The target is a phage associated protein from Neisseria.

Target sequence: MKMIARVTGMKRSKGITEKGQSYDSTKLFIEIQFPESQDMCGFATQEFTYGTYENYEKLLASGVKMPFKAEIDFDFVTTGKVVKQIVTNVVPVFEKPKNS

Starting nanobody, numbered sequentially along the chain: QVQLQESGGGLVQAGGSLRLSCTASGRTFSIEIVGWFRQAPGKDREFVAAISRFLGPTDNAGSVKGRFTISRDNAKNTVYLQMNSLKPEDTAVYYCAAVKFSPDSDTYEFNYWGQGTQVTVSS

Computed backbone of the complex, before any changes:
């Protein structure tokens, strides 16, 4: 599902846990608009996995500053009874930069 | 504090269609992802399909891909499973399940479960 959303933060981590489990991710914190209803309005920030550790640097190299708007492809992955919220693509939306 | 109620199960001939409904009540604002699992006699409960109520993406088990479609009606707090081209191996109790919205994690378990509805596909 593709939509324009505001990314309010990101973090990365990579390594191996004490039990030998490998981890390698970038996490994005994205404002999600609640479905319209009598009982919900506004936005909540939700965490998503956006690929591996290297995607953090790719976003920084694109020139984003927090917070930023982007065209974002949302998805999720189900394994057994566990769900993981993910983002499969991020295309930042910029105002035209000034010539410096 | 969330109750899930399945409906629409029954007996159908192979090749037929059936639509299951899952209606949520209680604190439904906390339910982000709703899905369907099924359990045939003597087998483990297996994932069928799920949908994000907030964002819209879906996921389907490979065994039902192209035959089953999950959809939502958020105004009615209802999720539907349209089952087409039914096979005898689809015979099972179908359970609605839900994942609680959480801003603090991107990984969750299905923690709310309905009581199930029987689907029987005759040959």
């Amino acid at each position: 599902m593709k939509m324009i959303a505001r990314v309010t933060g990101m973090k990365r981590s990579k390594g191996i846990t004490e039990k030998g489990q490998s981890y390698d991710s970038t996490k994005l914190f994205i404002e999600i608009q609640f479905p319209e209803s009598q009982d919900m309005c506004g936005f909540a920030t939700q965490e998503f996995t956006y690929g591996t550790y290297e995607n953090y640097e790719k976003l920084l190299a694109s020139g984003v500053k927090m917070p930023f708007k982007a065209e974002i492809d949302f998805d999720f992955v189900t394994t057994g009874k566990v769900v993981k919220q993910i983002v499969t693509n991020v295309v930042p939306v910029f105002e035209k930069p000034k010539n410096s | 504090q969330v109750q899930l109620q399945e409906s629409g199960g029954g007996l159908v001939q192979a090749g037929g269609s059936l639509r299951l409904s899952c209606t949520a009540s209680g604190r439904t604002f906390s339910i982000e992802i709703v899905g369907w699992f099924r359990q045939a006699p003597g087998k483990d409960r297996e994932f069928v399909a799920a949908i994000s109520r907030f964002l819209g993406p879906t996921d389907n088990a490979g065994s039902v891909k192209g035959r089953f479609t999950i959809s939502r009606d958020n105004a009615k707090n209802t999720v539907y499973l349209q089952m087409n081209s039914l096979k005898p191996e689809d015979t099972a109790v179908y359970y609605c399940a839900a994942v609680k919205f959480s801003p603090d994690s991107d990984t969750y378990e299905f923690n709310y479960w309905g009581q199930g509805t029987q689907v029987t596909v005759s040959s």

Every structure and binding outcome here is a computational prediction, and none comes from an assay.

Phenylalanine in place of the binder's Ile51, a CDR2 residue that only grazes the target's Phe76: keep or toss? Toss; predicted binding is far worse than at the start. No reliable bound structure emerges. So slight a contact does not explain this, though the larger ring may crowd the nanobody's own fold.

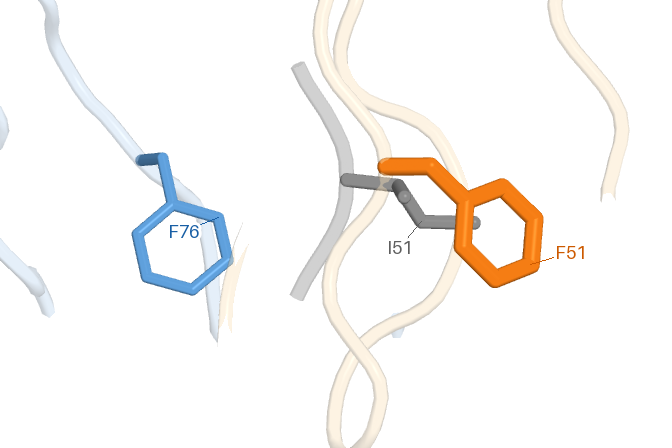
Phenylalanine in place of Ile51 near the target's Phe76, with the old side chain gray, the new one orange and target residues blue. Only one of the repeated predictions is pictured each time, with dashes for its possible hydrogen bonds; the description keeps to bonds found in a majority of the models.

In the binder's CDR3, Ser102 brushes the target's Gln46, Tyr108 hydrogen-bonds to Gln46 and lies against Gln85, and Phe110 rests on Lys81 and Val83. If we put isoleucine in place of Ser102, lysine in place of Tyr108 and threonine in place of Phe110, do we lose affinity? Yes, predicted affinity falls. The variant finds no convincing placement. Removing two aromatic rings may be responsible, but this round cannot separate the substitutions.

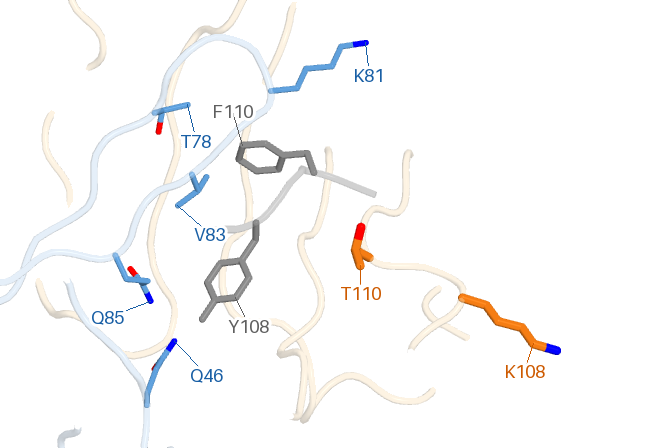
Lysine in place of Tyr108 and threonine in place of Phe110, overlaid on the earlier pose with the target's Gln46, Lys81, Val83 and Gln85.

The binder's Glu32, in CDR1, hydrogen-bonds to the target's Gln46 and Gln85, while in CDR2, Ser52 touches Phe76 and Phe54 touches Pro35. Should we prioritize leucine in place of Glu32, asparagine in place of Ser52 and tryptophan in place of Phe54? Yes; predicted binding rises, and this becomes the running best. Leu32 hardly reaches the two glutamines, but Asn52 takes over the hydrogen bonds to both. Trp54 spreads across the target's Ile32, Phe34, Pro35 and Ala44. The amide and the broader ring plausibly help, though neither is tested alone here.

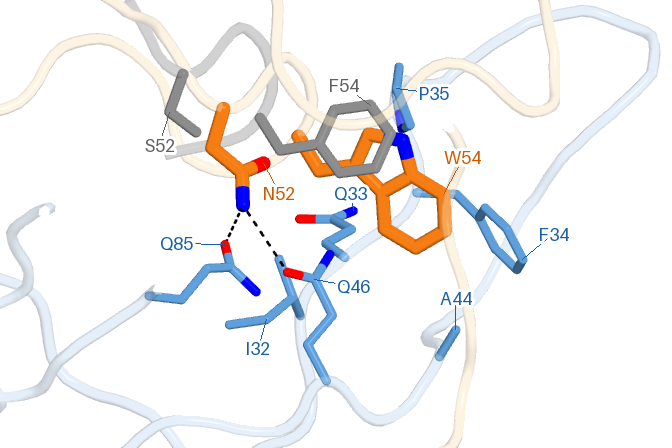
Tryptophan in place of Phe54 and asparagine in place of Ser52, with the target's Ile32, Phe34, Pro35, Ala44, Gln46 and Gln85.

In the running best, Phe110 covers the target's Val83 and makes a backbone hydrogen bond with Lys81. With glutamate in place of Phe110, would the binder lose its grip? Yes, its modelled grip loosens greatly. The binder shifts, and Glu110 loses both contacts, merely skimming Val82. Despite the nearby lysine, this spot seems to need a nonpolar surface more than a negative charge.

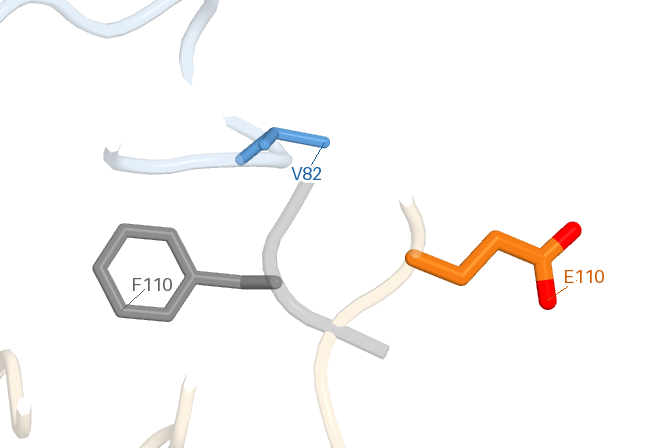
Glutamate in place of Phe110 beside the target's Val82, with the old binder overlaid on the new pose.

What about alanine in place of the binder's Asn52, which hydrogen-bonds to the target's Gln46 and Gln85: keep or toss? Toss; computed binding worsens sharply. Ala52 has only faint contact with Phe76 and Gln85. A methyl group cannot form hydrogen bonds, which suggests that the amide holds this part of the interface together.

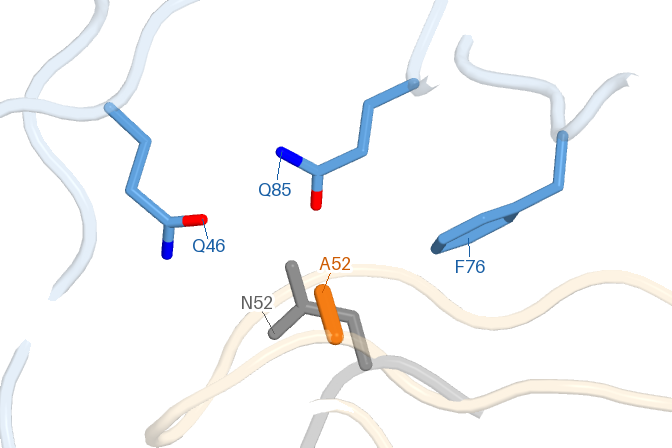
Alanine in place of Asn52, with the target's Gln46, Phe76 and Gln85.

The binder's Phe101, in CDR3, leans on the target's Gln46. Does threonine in place of Phe101 cost affinity? Yes, predicted affinity falls a long way. The complex can no longer be modelled with confidence. A short, branched side chain probably cannot cover the glutamine as a flat ring does.

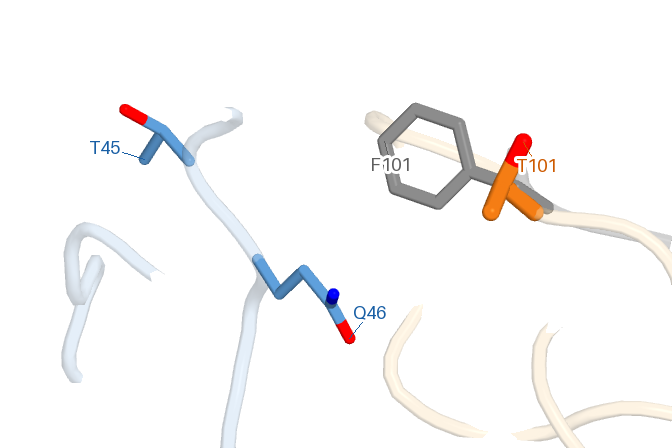
Threonine in place of Phe101, with the target's Thr45 and Gln46.

The binder's Leu55, in CDR2, nestles among the target's Ile32, Phe48 and Phe74. Is alanine in place of Leu55 worth prioritizing? No; predicted binding drops steeply. No dependable pose remains. Leucine likely anchors the loop in this hydrophobic patch, which alanine is too small to fill.

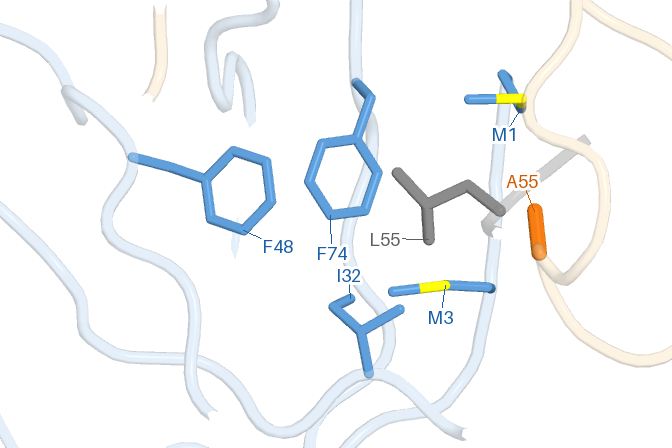
Alanine in place of Leu55, with the target's Met1, Met3, Ile32, Phe48 and Phe74.

The binder's Tyr108 pairs its backbone with the target's Val83. Would valine in place of Tyr108 weaken the grip? Yes, the predicted grip is much weaker. The binding arrangement becomes uncertain. Valine could make the same backbone bond, so that contact alone offers no explanation; perhaps the ring supports the shape of CDR3.

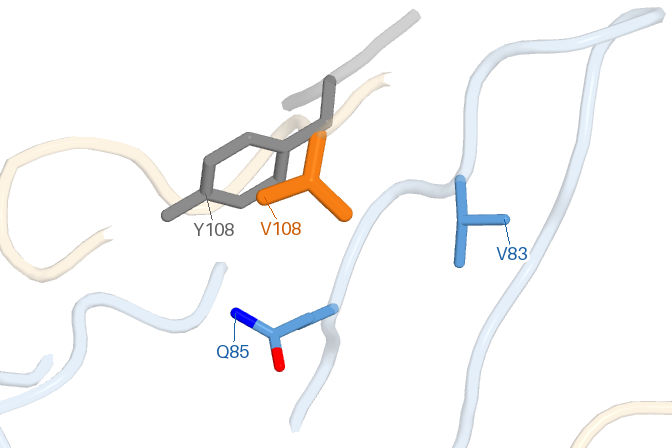
Valine in place of Tyr108, with the target's Val83 and Gln85.

In the binder's CDR3, Val99 just reaches the target's Val83, Phe101 sits on Gln46, and Glu109 lies along Lys81. Serine in place of Val99, tyrosine in place of Phe101 and alanine in place of Glu109: keep or toss? Toss; modelled binding worsens. Tyr101 gains a hydrogen bond to the backbone of the target's Thr45, but Ser99 has no lasting contact and Ala109 scarcely meets Lys81. Lost packing may outweigh the new bond, though no single substitution can be blamed.

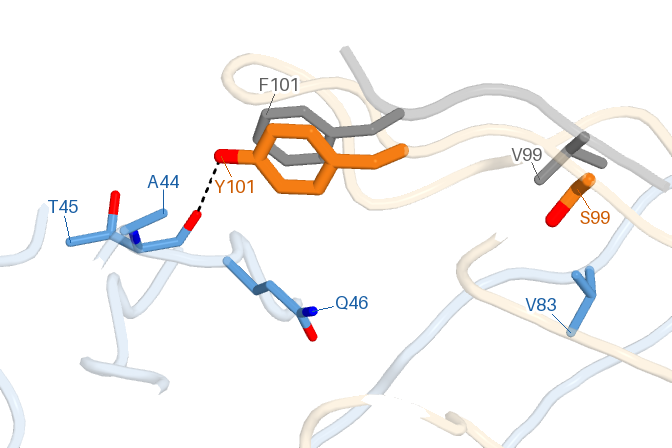
Tyrosine in place of Phe101 and serine in place of Val99, with the target's Ala44, Thr45, Gln46 and Val83.

The binder's Ala50 touches the target's Phe76, and Pro57 grazes Met1. Its Asp106 forms a salt bridge with Lys27 and hydrogen bonds with Thr49, while sitting near the like-charged Glu47. Do we lose affinity with glutamate in place of Ala50, tyrosine in place of Pro57 and serine in place of Asp106? Yes, computed affinity falls heavily. Glu50 adds a hydrogen bond to the target's Thr78, Tyr57 lies on Met1, Asp75 and Phe76, and Ser106 hydrogen-bonds to Lys27 and Thr49. However, the salt bridge disappears, as does the bond from the binder's Asn52 to Gln46. Those losses, or a charge pressed against Phe76, could account for the drop.

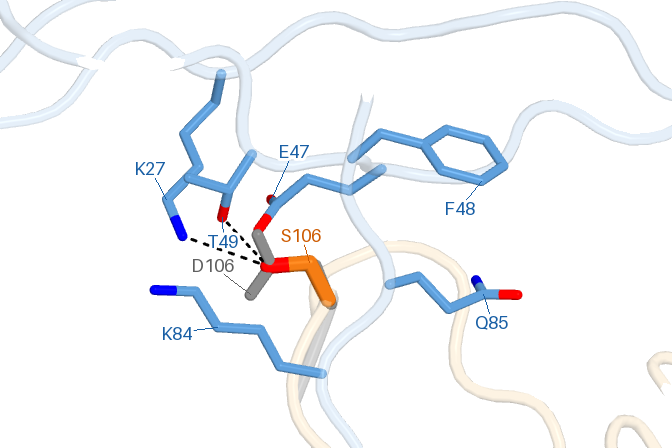
Serine in place of Asp106, with the target's Lys27, Glu47, Phe48, Thr49 and Gln85.

Ser102 has no stable contact with the target in the running best. Should we prioritize arginine in place of Ser102? Yes; predicted binding rises, and this is the new running best. Arg102 makes no stable contact either. Elsewhere, the binder's Phe29 settles on the target's Met40 and Asn52 on Phe76. The contacts give no direct reason for the gain, which may come through loop shape or overall charge.

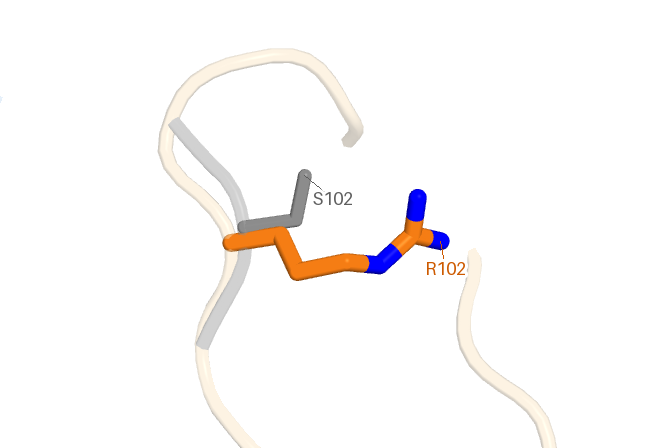
Arginine in place of Ser102, with no target residue close enough to draw.

In this design, CDR2's Pro57 lies against the target's Met1, Asp75 and Phe76. Would valine in place of Pro57 loosen the grip? No, the predicted grip tightens, and the valine is carried into the running best. It keeps those contacts and adds the target's Phe74, while the binder's Val99 and Tyr108 close onto Val83. A compact, branched side chain seems to suit this largely nonpolar surface, and removing proline may also let the backbone adjust.

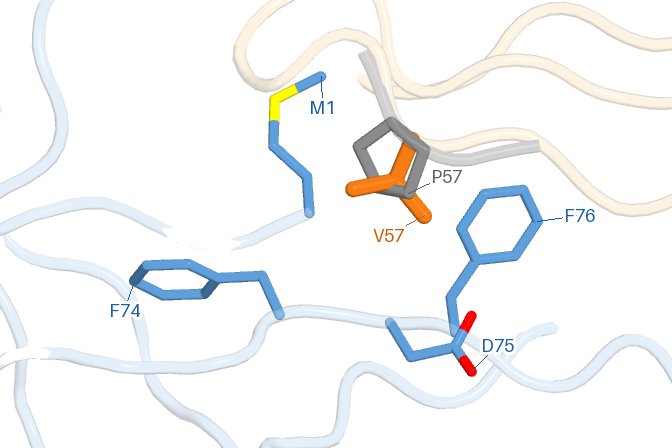
Valine in place of Pro57, with the target's Met1, Phe74, Asp75 and Phe76.

The binder's Phe110 now rests on the target's Lys81 and Val83. Methionine in place of Phe110: keep or toss? Toss; predicted binding worsens. Met110 keeps its packing and backbone bond with Lys81 but loses Val83, and a new salt bridge from the binder's Glu109 to Lys81 does not make up the difference. Since glutamate also lost Val83, covering that residue looks like the ring's job.

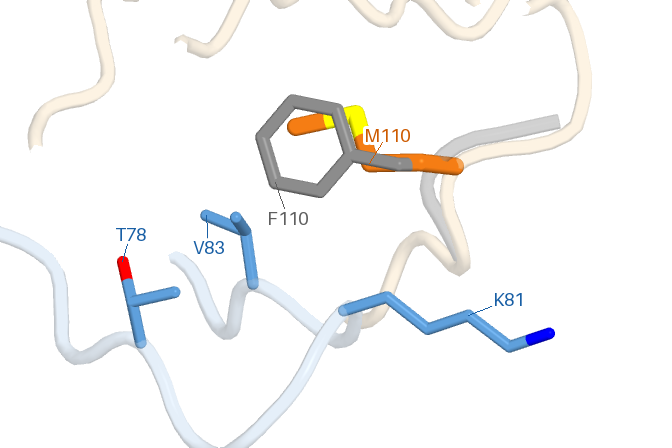
Methionine in place of Phe110, with the target's Thr78, Lys81 and Val83.

The binder's Leu55 contacts the target's Met3, Ile32, Phe48 and Phe74, Thr107 skims Val82 through Lys84, and Tyr108 lies over Val83 and Gln85. If we put glutamate in place of Leu55, methionine in place of Thr107 and glutamate in place of Tyr108, does affinity suffer? Yes, predicted affinity falls drastically. No credible complex forms in the prediction. Burying a charge in the hydrophobic patch is a likely cost, as is losing the tyrosine ring, but their shares are unknown.

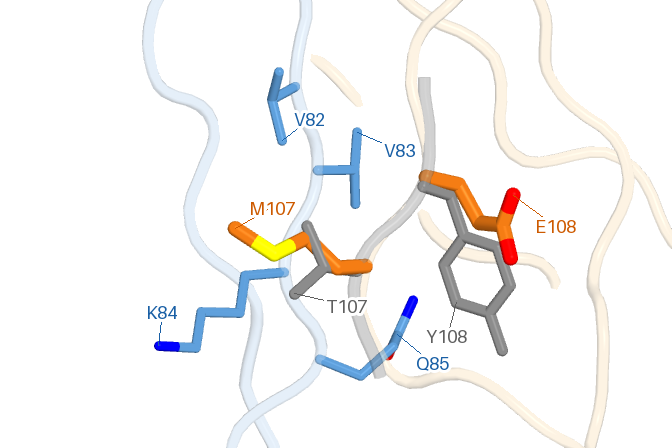
Glutamate in place of Tyr108 and methionine in place of Thr107, with the target's Val82, Val83, Lys84 and Gln85.

The binder's Val57 touches the target's Met1 and Phe74 through Phe76, Val99 meets Val83, and Ser105 brushes Glu47. Should we prioritize lysine in place of Val57, isoleucine in place of Val99 and tyrosine in place of Ser105? No; computed binding falls. Lys57 gains a salt bridge with the target's Asp75 but leaves Phe74, Ile99 stays on Val83, and Tyr105 bonds through its backbone to Glu47. The binder's Tyr108 also loses its packing on Val83 and Gln85. Together, the new polar contacts apparently fail to repay the lost packing.

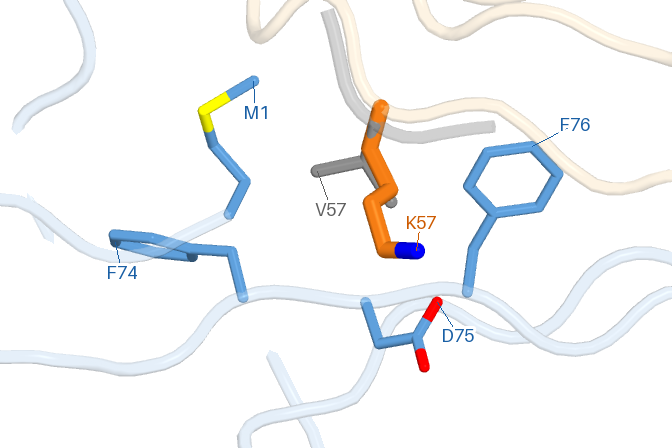
Lysine in place of Val57, with the target's Met1, Phe74, Asp75 and Phe76.

Asn52 in the running best touches the target's Phe76 and hydrogen-bonds to Gln85. Would the binder lose its grip with valine in place of Asn52? Yes, the modelled grip loosens markedly. Val52 retains Phe76 but cannot make the hydrogen bond. Taken with the alanine result, this suggests that polarity matters here and that similar bulk is not enough.

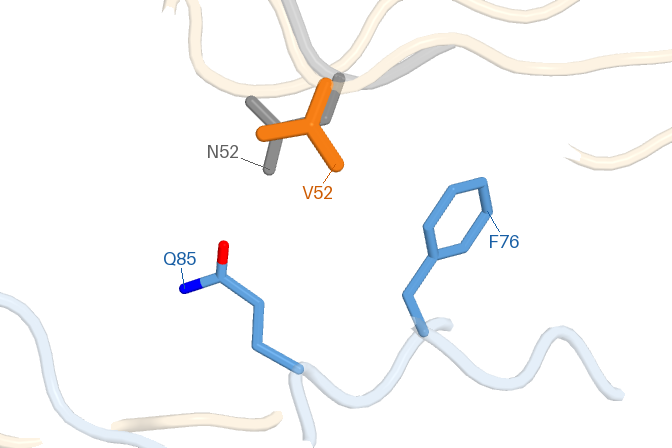
Valine in place of Asn52, with the target's Phe76 and Gln85.

Alanine in place of the binder's Pro103, a CDR3 residue in only glancing contact with the target's Glu47: keep or toss? Either; predicted binding is about the same, and the running best keeps its proline. Ala103 is just as marginal a contact, so this position probably contributes little directly.

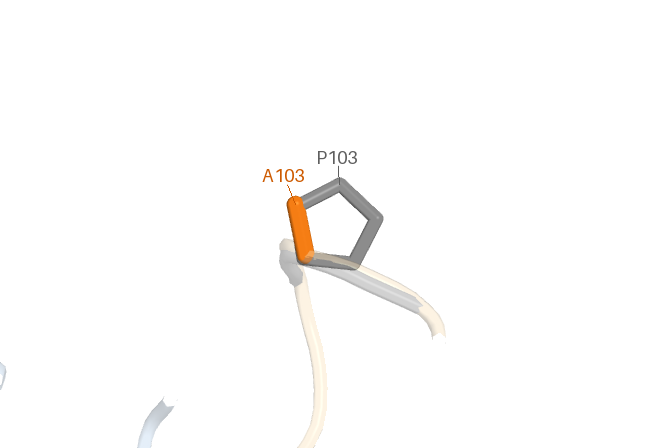
Alanine in place of Pro103, with no target residue close enough to draw.

The binder's Trp54 spans the target's Ile32 through Pro35, Ala44 and Gln46, Val57 sits by Phe74 and Phe76, and Arg102 stays clear of the target. Do we lose affinity with phenylalanine in place of Trp54, leucine in place of Val57 and serine in place of Arg102? Yes, predicted affinity falls. Phe54 no longer reaches the target's Gln33, Ala44 or Gln46, while Leu57 keeps valine's contacts and Ser102 makes no steady ones. The smaller ring may contribute, but so may giving up the arginine, which helped on its own.

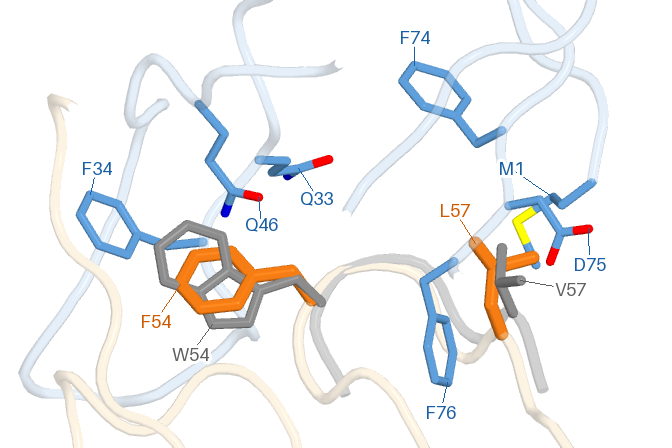
Phenylalanine in place of Trp54 and leucine in place of Val57, with the target's Met1, Gln33, Phe34, Gln46, Phe74, Asp75 and Phe76.

The best design overall carries Leu32, Asn52, Trp54, Val57 and Arg102. It is predicted to bind far better than the starting nanobody, with a confidently modelled interface.

Its sequence: QVQLQESGGGLVQAGGSLRLSCTASGRTFSILIVGWFRQAPGKDREFVAAINRWLGVTDNAGSVKGRFTISRDNAKNTVYLQMNSLKPEDTAVYYCAAVKFRPDSDTYEFNYWGQGTQVTVSS

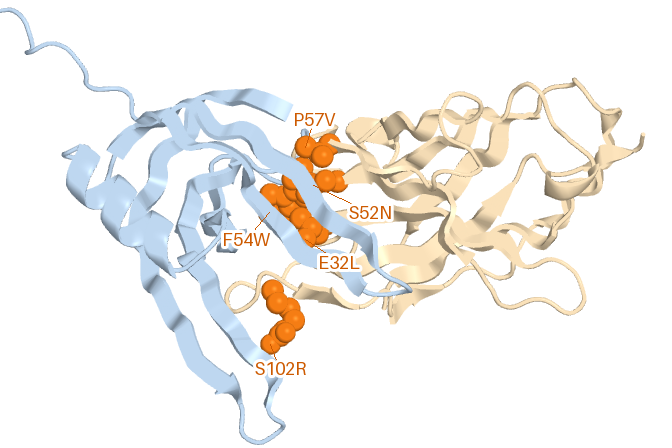
The final complex, with the target pale blue, the binder pale orange and side chains that differ from the start as orange spheres.

What, then, does this target want from a binder? In CDR2, the predictions favor leucine at 55 to fill the patch formed by the target's Met3, Ile32, Phe48 and Phe74, a compact valine at 57 beside it, and asparagine at 52 to hydrogen-bond with Gln85. In CDR3, they favor aromatic rings at 101 against the target's Gln46, at 108 along Val83 and Gln85, and at 110 over Lys81 and Val83, with the backbones of 108 and 110 bonded to the target's. Arginine at 102 is also preferred, for reasons that remain unclear. Tryptophan at 54 near the target's Pro35 and aspartate at 106 opposite Lys27 look worth keeping, although both were only changed alongside other positions.

The predictions disfavor a bulky ring at 51, nonpolar replacements at 52, and shrinking or charging the binder's hydrophobic anchors. They also caution against trading close packing for an extra hydrogen bond or salt bridge.